The binder in this run covered a patch of the Acetobacter UPF0102 protein B8X00_00290 formed by a helix, a neighboring strand and the C-terminal tail. Aromatic and aliphatic side chains filled the middle of this surface, and charged ones lined its edge. The binder was a helical miniprotein of 93 residues, with its second and third helices facing the patch.

Target sequence: MVERRLSQQAADVHNIANKCSAQQVPASAAKRARGYESYKRGLAAEEAVCQRLRAAGWSILLQRAKTRRGEIDIVAQNGATICFVEVKQRQTLRGAAECLSVTQSRRLYRAAECLLQSHPYWQYENLRFDLFMLDAQGQMEWLEDIIRQM

Starting binder: DERRELAEGLLELLEEIRRIYRRLRRSGARFNPMEEEVLEHASEILERDFDRVEDALRRGDFDEFDDIFGRYAQRFKAALQFLKQIARRHARR

The predicted pose of the binder on its target:
């Protein structure tokens, strides 16, 4: 009994360890696979934006920064410029004003202000808000300085 | 003293915020939703913080600022930067 249980436990542990982050499962798991794929797409979208920012010379200061006024997806810095970045998975942009509501604009600005107050050591001469739009095919559109573009 | 100098620096930022804010509001320009939020925040700063800094300088009493000079400076600097960007965009008005 103990040996059989240990043998089954070893197989179960091995199976779990092999499948902890990337499991292949039967048809009843198709719903969970869609949820996992959506979760993976969200992580992939944000990471793709971080990679694009790094390739353009930006350092990532914060990700998913929570404040009492809202959440900022990414905060990045390049030289004397700090950029507050929103990532959206939507259709192609029809213009930042059409894709960013008044409520979303208020949230974004006020959350950024909270972060600036809580990080008084950040050195900058310029502040900016950028928007990344990603479609279902993973095509990426980077709108720089959305205050100017709206 | 050092606190007075810091408060004088804050007042200089507030005075510049007020000058640019008033110029933009008097310009007749239309502002997009993000620009309007910047202007509303600037208005709040001018209504709330201007008199406090002026009053502290008049009385020579800076006790309420001892722990928050850096945060106030950062807030006013950020607001001023955004106001300047808006002003440059609307410079022909």
């Amino acid at each position: 009994m103990v040996e059989r249980r240990l043998s089954q436990q070893a197989a179960d542990v091995h199976n779990i360890a092999n499948k902890c982050s990337a499991q292949q499962v039967p048809a009843s798991a198709a719903k969970r696979a869609r949820g996992y794929e959506s979760y993976k797409r969200g992580l992939a979208a944000e990471e793709a934006v971080c990679q694009r920012l790094r390739a353009a010379g930006w350092s990532i200061l914060l990700q998913r920064a929570k404040t009492r006024r809202g959440e900022i997806d990414i905060v990045a810095q390049n030289g004397a410029t700090i950029c507050f970045v929103e990532v959206k998975q939507r259709q192609t942009l029809r213009g930042a004003a059409e894709c960013l509501s008044v409520t979303q604009s208020r949230r974004l600005y006020r959350a950024a202000e909270c972060l600036l107050q809580s990080h008084p050591y950040w050195q900058y001469e310029n502040l900016r808000f950028d928007l990344f739009m990603l479609d279902a095919q993973g095509q990426m559109e980077w709108l720089e300085d959305i205050i100017r573009q709206m | 003293d050092e606190r007075r100098e810091l408060a004088e620096g804050l007042l200089e930022l507030l005075e510049e915020i007020r000058r640019i804010y008033r110029r933009l509001r008097r310009s007749g320009a239309r502002f997009n939703p993000m620009e309007e939020e910047v202007l509303e925040h600037a208005s709040e700063i001018l209504e709330r913080d201007f008199d406090r800094v002026e009053d502290a300088l008049r009385r020579g009493d800076f006790d309420e600022f001892d722990d928050i000079f850096g945060r106030y400076a950062q807030r006013f600097k950020a607001a001023l930067q955004f106001l300047k960007q808006i002003a440059r965009r609307h410079a022909r008005r």

All structures and outcomes here came from computer prediction, with no lab measurement. Each step changed the working design, the best binder so far, and was compared with it.

## Step 1: E37Y

E37Y made predicted binding weaker. Glu37, on the binder's second helix, had formed salt bridges with the target's Arg106 and Arg110. Tyrosine lay against both arginines and the target's Tyr109, but the pose shifted. Losing the negative charge probably cost more than the ring offered, and Glu37 stayed.

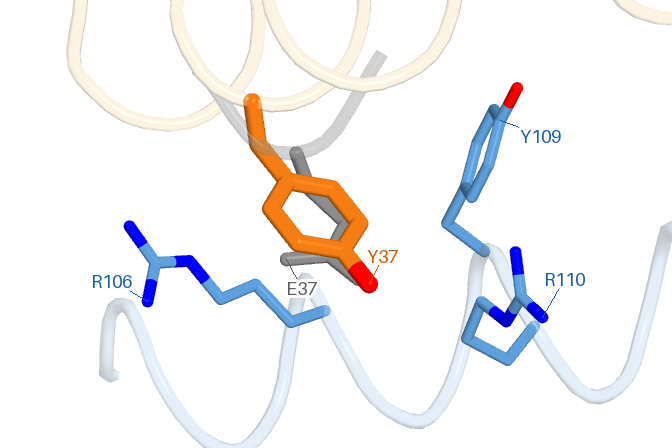
E37Y beside the target's Arg106, Tyr109 and Arg110, with the old side chain gray, the new one orange and target residues blue. The close-ups each come from a single predicted structure, whose polar contacts are dashed; a bond that most other predictions lack is treated as absent in the text.

## Step 2: L13M+R75S

L13M+R75S came out ahead in the prediction and became the working design. On the binder's third helix, Arg75 had paired with the target's Glu113 and hydrogen-bonded to Gln117; the shorter serine hydrogen-bonded to Glu113 instead. Position 13, on the first helix, had no consistent target contact before or after. Neither change was tried alone, so neither can take the credit.

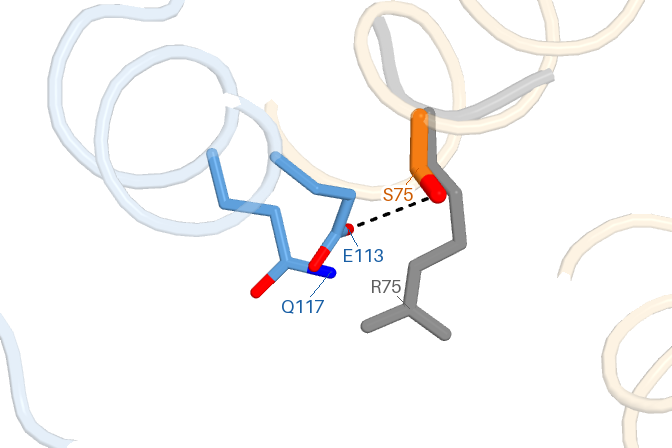
R75S with the target's Glu113 and Gln117.

## Step 3: V38F

With V38F, the binder was much less likely to bind, by the model. Its Val38 had rested against the target's Tyr109, and phenylalanine reached further, to Phe129 and Ile147. Meanwhile the binder's Glu44 lost its salt bridge to Arg110, suggesting that the large ring disturbed the fit. Valine was retained.

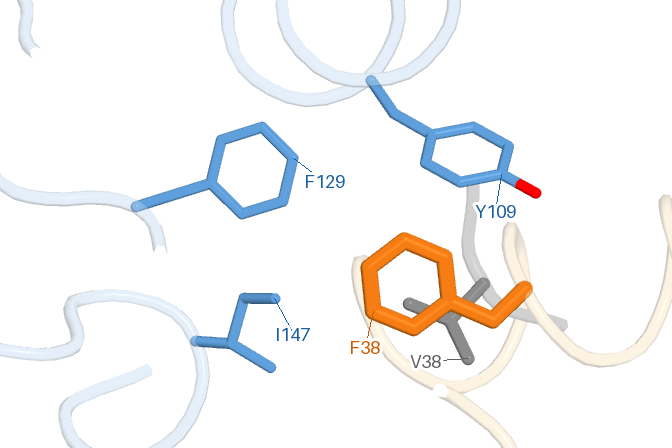
V38F among the target's Tyr109, Phe129 and Ile147.

## Step 4: E44K

E44K was predicted to destabilize the complex severely. The binder's Glu44 had formed a salt bridge with the target's Arg110, whereas lysine put a positive charge beside that arginine. Attraction presumably turned into repulsion, and the change was discarded.

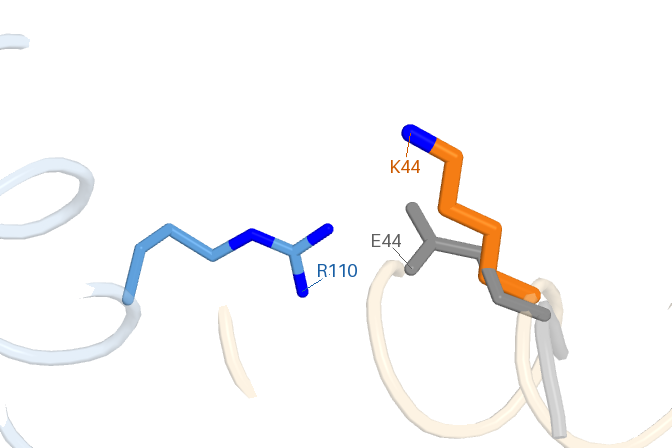
E44K next to the target's Arg110.

## Step 5: N32E

N32E left predicted binding about the same. Asn32, in the loop before the binder's second helix, had hydrogen-bonded to the backbone of the target's Ile147. Glutamate lost that bond but still touched the target's Met150, so the bond seemed dispensable. The working design kept asparagine.

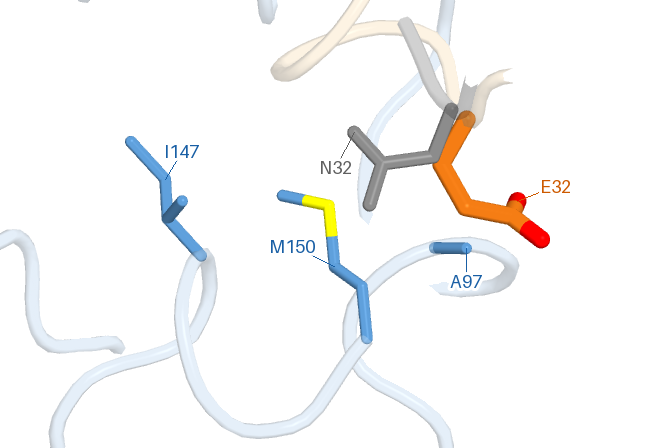
N32E near the target's Ile147 and Met150.

## Step 6: R71G

R71G made no real difference to expected affinity and was not adopted. Arg71, on the binder's third helix, had leaned on the target's Gln117, which glycine only grazed. The long side chain apparently contributed little.

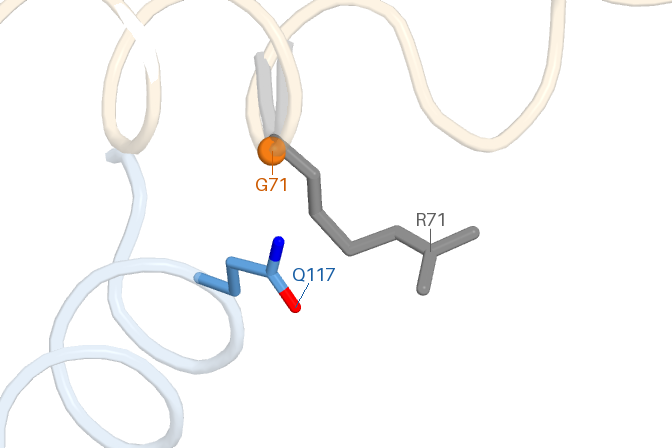
R71G beside the target's Gln117.

## Step 7: A73G

Predicted binding was stronger with A73G, which joined the working design. The binder's Ala73 had made no lasting target contact, while glycine brushed the target's Leu6 and Gln117. The binder's first helix also met the target's Met1 and Arg5. Removing the methyl group may have made room for the target's N-terminal segment.

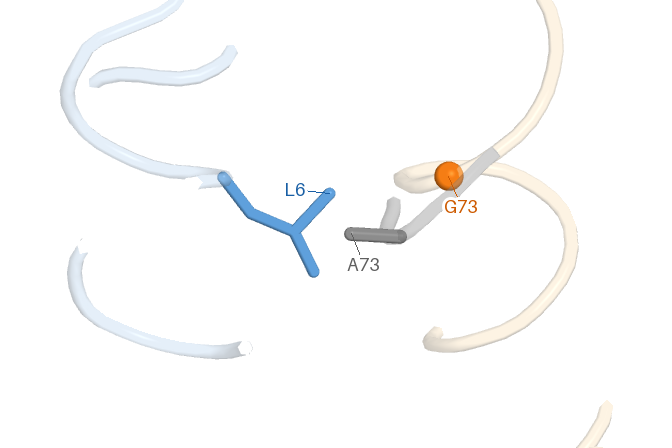
A73G near the target's Leu6, with the old binder laid onto the new pose.

## Step 8: M34P

M34P was expected to reduce affinity sharply. Met34, early in the binder's second helix, had reached the target's Ser105, Leu108, Phe129 and Ile147. Proline held on to only Ser105 and Ile147, probably because its compact ring could not fill the hydrophobic hollow. Methionine stayed.

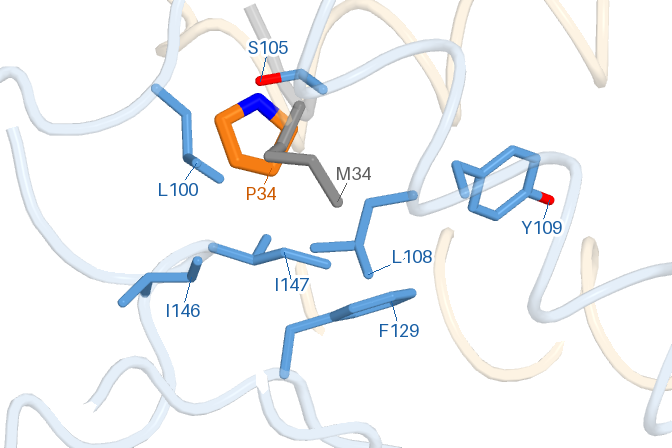
M34P with the target's Ser105, Leu108, Phe129 and Ile147.

## Step 9: Q74L

Q74L fell far behind in the prediction and was dropped. The binder's Gln74 had touched the target's Leu6, Gln117 and Pro120, with a backbone hydrogen bond to Gln117. Leucine lost that bond and the Leu6 contact. Its branched, nonpolar side chain may have fitted this edge poorly, though the contacts hardly explain so large a drop.

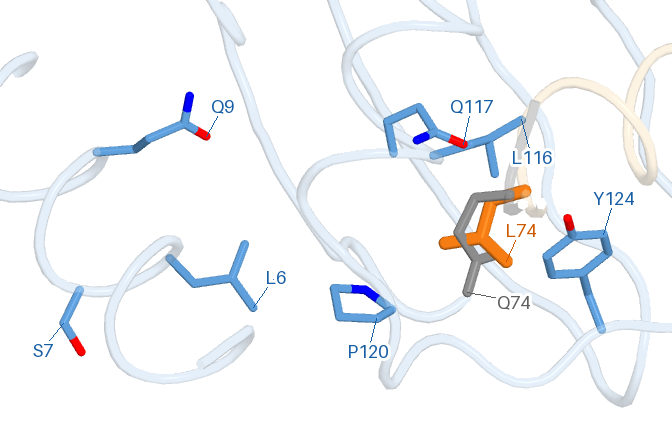
Q74L among the target's Leu6, Gln117 and Pro120.

## Step 10: F69R

The prediction scarcely moved with F69R. The binder's Phe69 had lain against the target's Arg5 and Leu6. Arginine found no regular partner, and the first helix lost its contacts with the target's Met1 and Arg5. These N-terminal contacts therefore seemed to matter little, weakening the explanation offered for step 7. Phe69 remained.

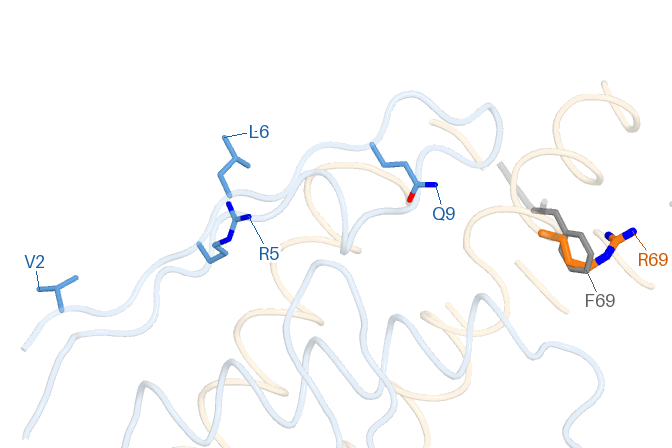
F69R near the target's Arg5 and Leu6.

## Step 11: H41Y+Q81R

H41Y+Q81R made predicted binding much weaker, and neither change was kept. The binder's His41 had hydrogen-bonded to the target's Tyr109 and Glu113 and touched Arg110; tyrosine lost both bonds and the Arg110 contact. Arginine at binder position 81 preserved glutamine's bond to the backbone of the target's Glu125 and added salt bridges to Glu3 and Glu125. Losing the histidine's bonds is a plausible cause, but the changes were never separated.

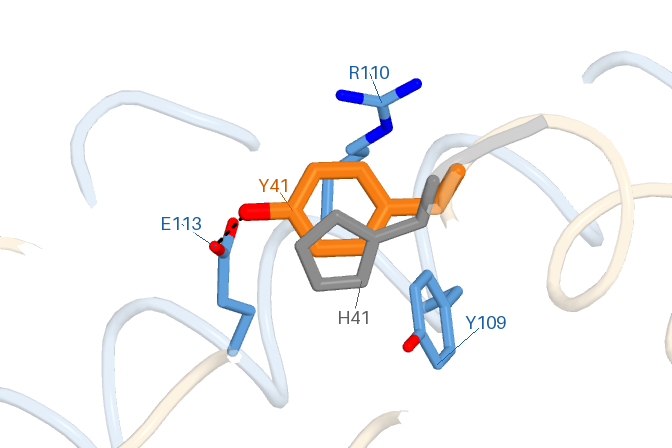
H41Y with the target's Tyr109, Arg110 and Glu113.

## Step 12: G73Q

G73Q was expected to reduce affinity, so glycine stayed. Glutamine lost the light touch of the binder's Gly73 on the target's Leu6 and Gln117 and found no replacement. With both alanine and glutamine trailing glycine, this position seemed to prefer no side chain, for reasons the contacts left unclear.

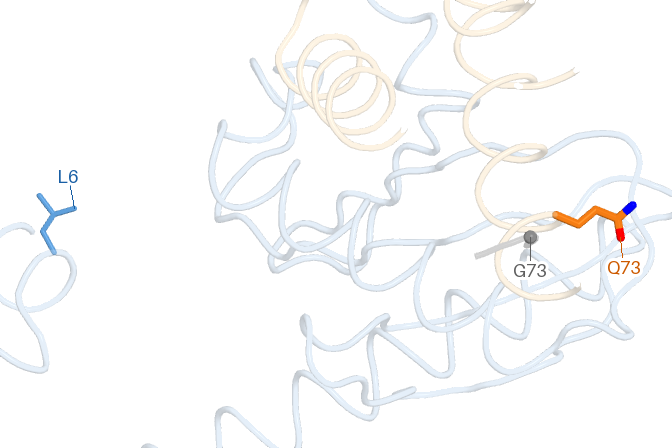
G73Q near the target's Leu6.

## Step 13: E35Q+V38F

E35Q+V38F came out far behind in the prediction and was set aside. The binder's Glu35 had skimmed the target's Ile147, and Val38 had touched Tyr109. The new pose was too uncertain to read contacts from. V38F alone had already fared badly and could account for the result, leaving the effect of E35Q unknown.

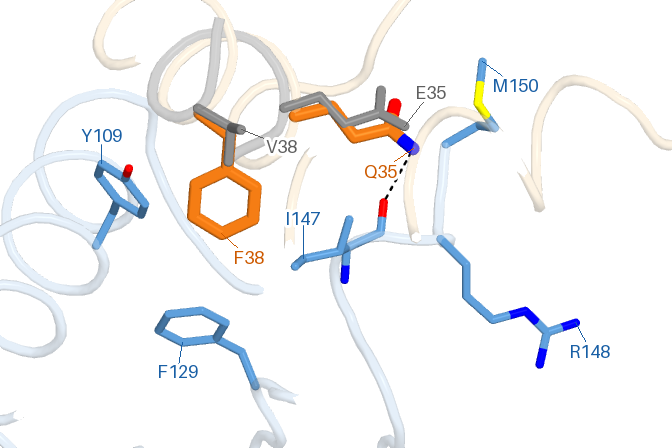
E35Q+V38F near the target's Tyr109, Phe129 and Ile147.

## Step 14: A78M

A78M was predicted to stabilize the complex and was carried forward. Ala78, on the binder's third helix, had only just reached the target's Leu116 and Leu127. Methionine nestled against both, along with Tyr109, Ala112 and Glu113. Its long, flexible side chain likely filled a mostly hydrophobic space between the target's helix and strand.

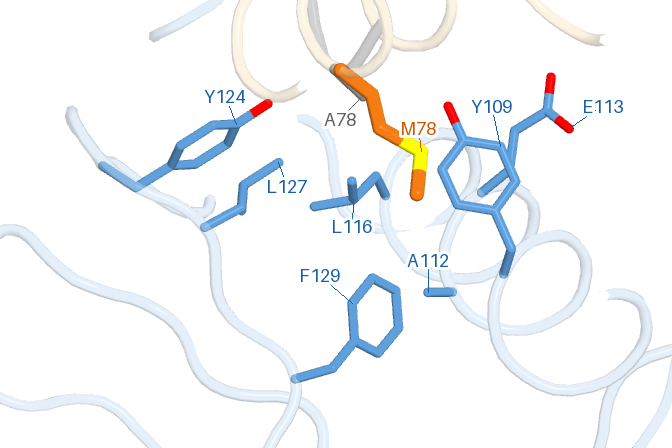
A78M among the target's Tyr109, Ala112, Glu113, Leu116 and Leu127.

## Step 15: P33F

With P33F, the binder was about as likely to bind, by the model. Pro33, at the start of its second helix, had touched the target's Val102, and phenylalanine added Ser101. Extra bulk at this margin apparently bought nothing, so proline remained.

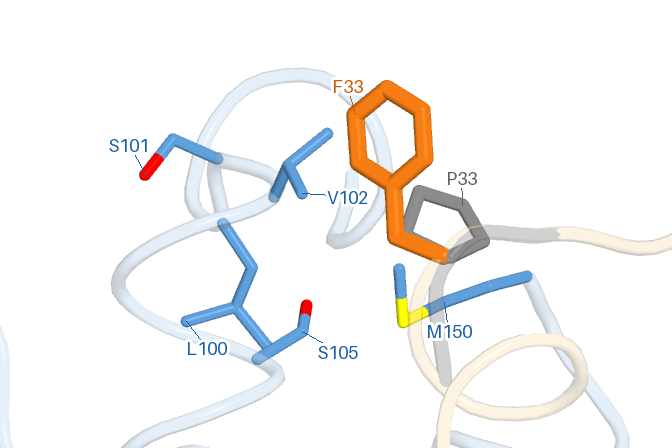
P33F beside the target's Ser101 and Val102.

## Step 16: Q74A

Q74A came out level in the prediction and was not taken up. The binder's Gln74 by now touched the target's Leu116 and Pro120 and hydrogen-bonded to Tyr124; alanine retained only Leu116. Glutamine thus seemed optional, hinting that the trouble in step 9 came from leucine itself, although the working design had since changed.

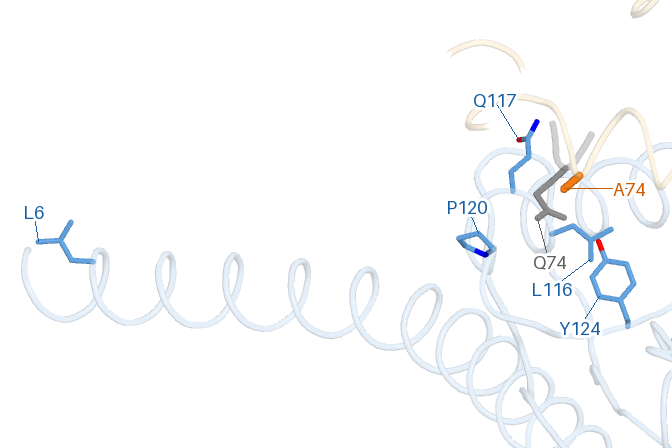
Q74A with the target's Leu116, Pro120 and Tyr124.

## Step 17: R89Y+H90Y

Expected affinity held steady with R89Y+H90Y, near the end of the binder's third helix. Tyrosine at position 89 lay against the target's Arg148, as arginine had, while position 90 stayed clear of the target. The working design was left as it was.

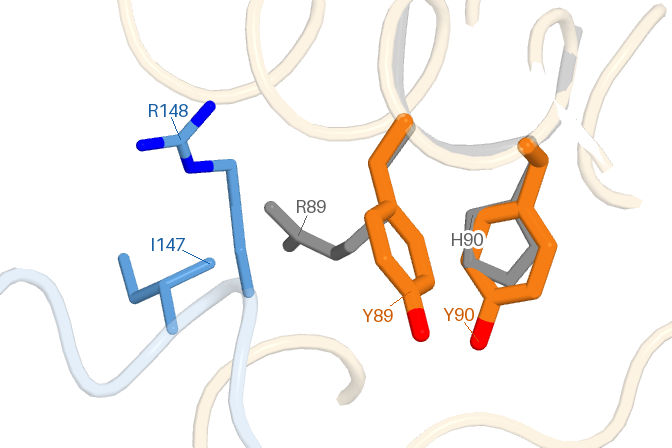
R89Y+H90Y near the target's Ile147 and Arg148.

## Step 18: E2K

E2K had no appreciable effect on predicted binding and was not kept. Neither glutamate nor lysine at the binder's N-terminal end engaged the target consistently, which probably explains why reversing the charge mattered so little.

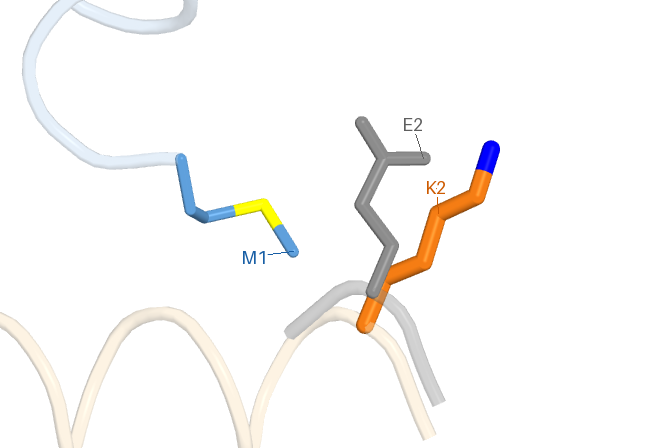
E2K with the target's Met1.

## What the target wants

The best design carried L13M+A73G+R75S+A78M. Its modelled interface was confident, and its predicted binding was far stronger than the starting binder's.

Final binder: DERRELAEGLLEMLEEIRRIYRRLRRSGARFNPMEEEVLEHASEILERDFDRVEDALRRGDFDEFDDIFGRYGQSFKMALQFLKQIARRHARR

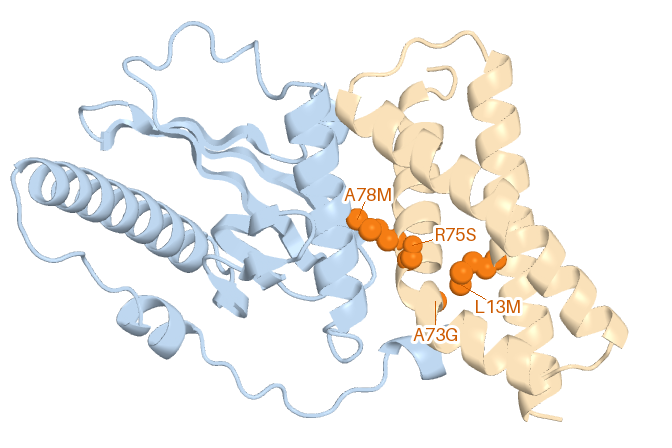
The whole final complex, with the target pale blue, the binder pale orange and side chains that differ from the start as orange spheres.

The predictions favored a well-fitted hydrophobic center. On the binder, that meant long, flexible methionines at 34 and 78 and a small valine at 38. Together with Phe82, which was never varied, these covered the target's Tyr109, Leu116, Leu127, Phe129 and Ile147.

At the edge, the predictions favored the binder's acidic Glu37 and Glu44 opposite the target's Arg106 and Arg110. Binder position 73 did best as glycine. The hydrogen-bonding His41 and Ser75, facing the target's Glu113, look worth keeping, though both were tested only in paired changes.

Binder positions 2, 32, 33, 69, 71, 89 and 90 tolerated the substitutions tried. The choices to avoid, by the model, were proline at 34, tyrosine at 37, phenylalanine at 38, a positive charge at 44, glutamine at 73, leucine at 74 and the pair H41Y+Q81R.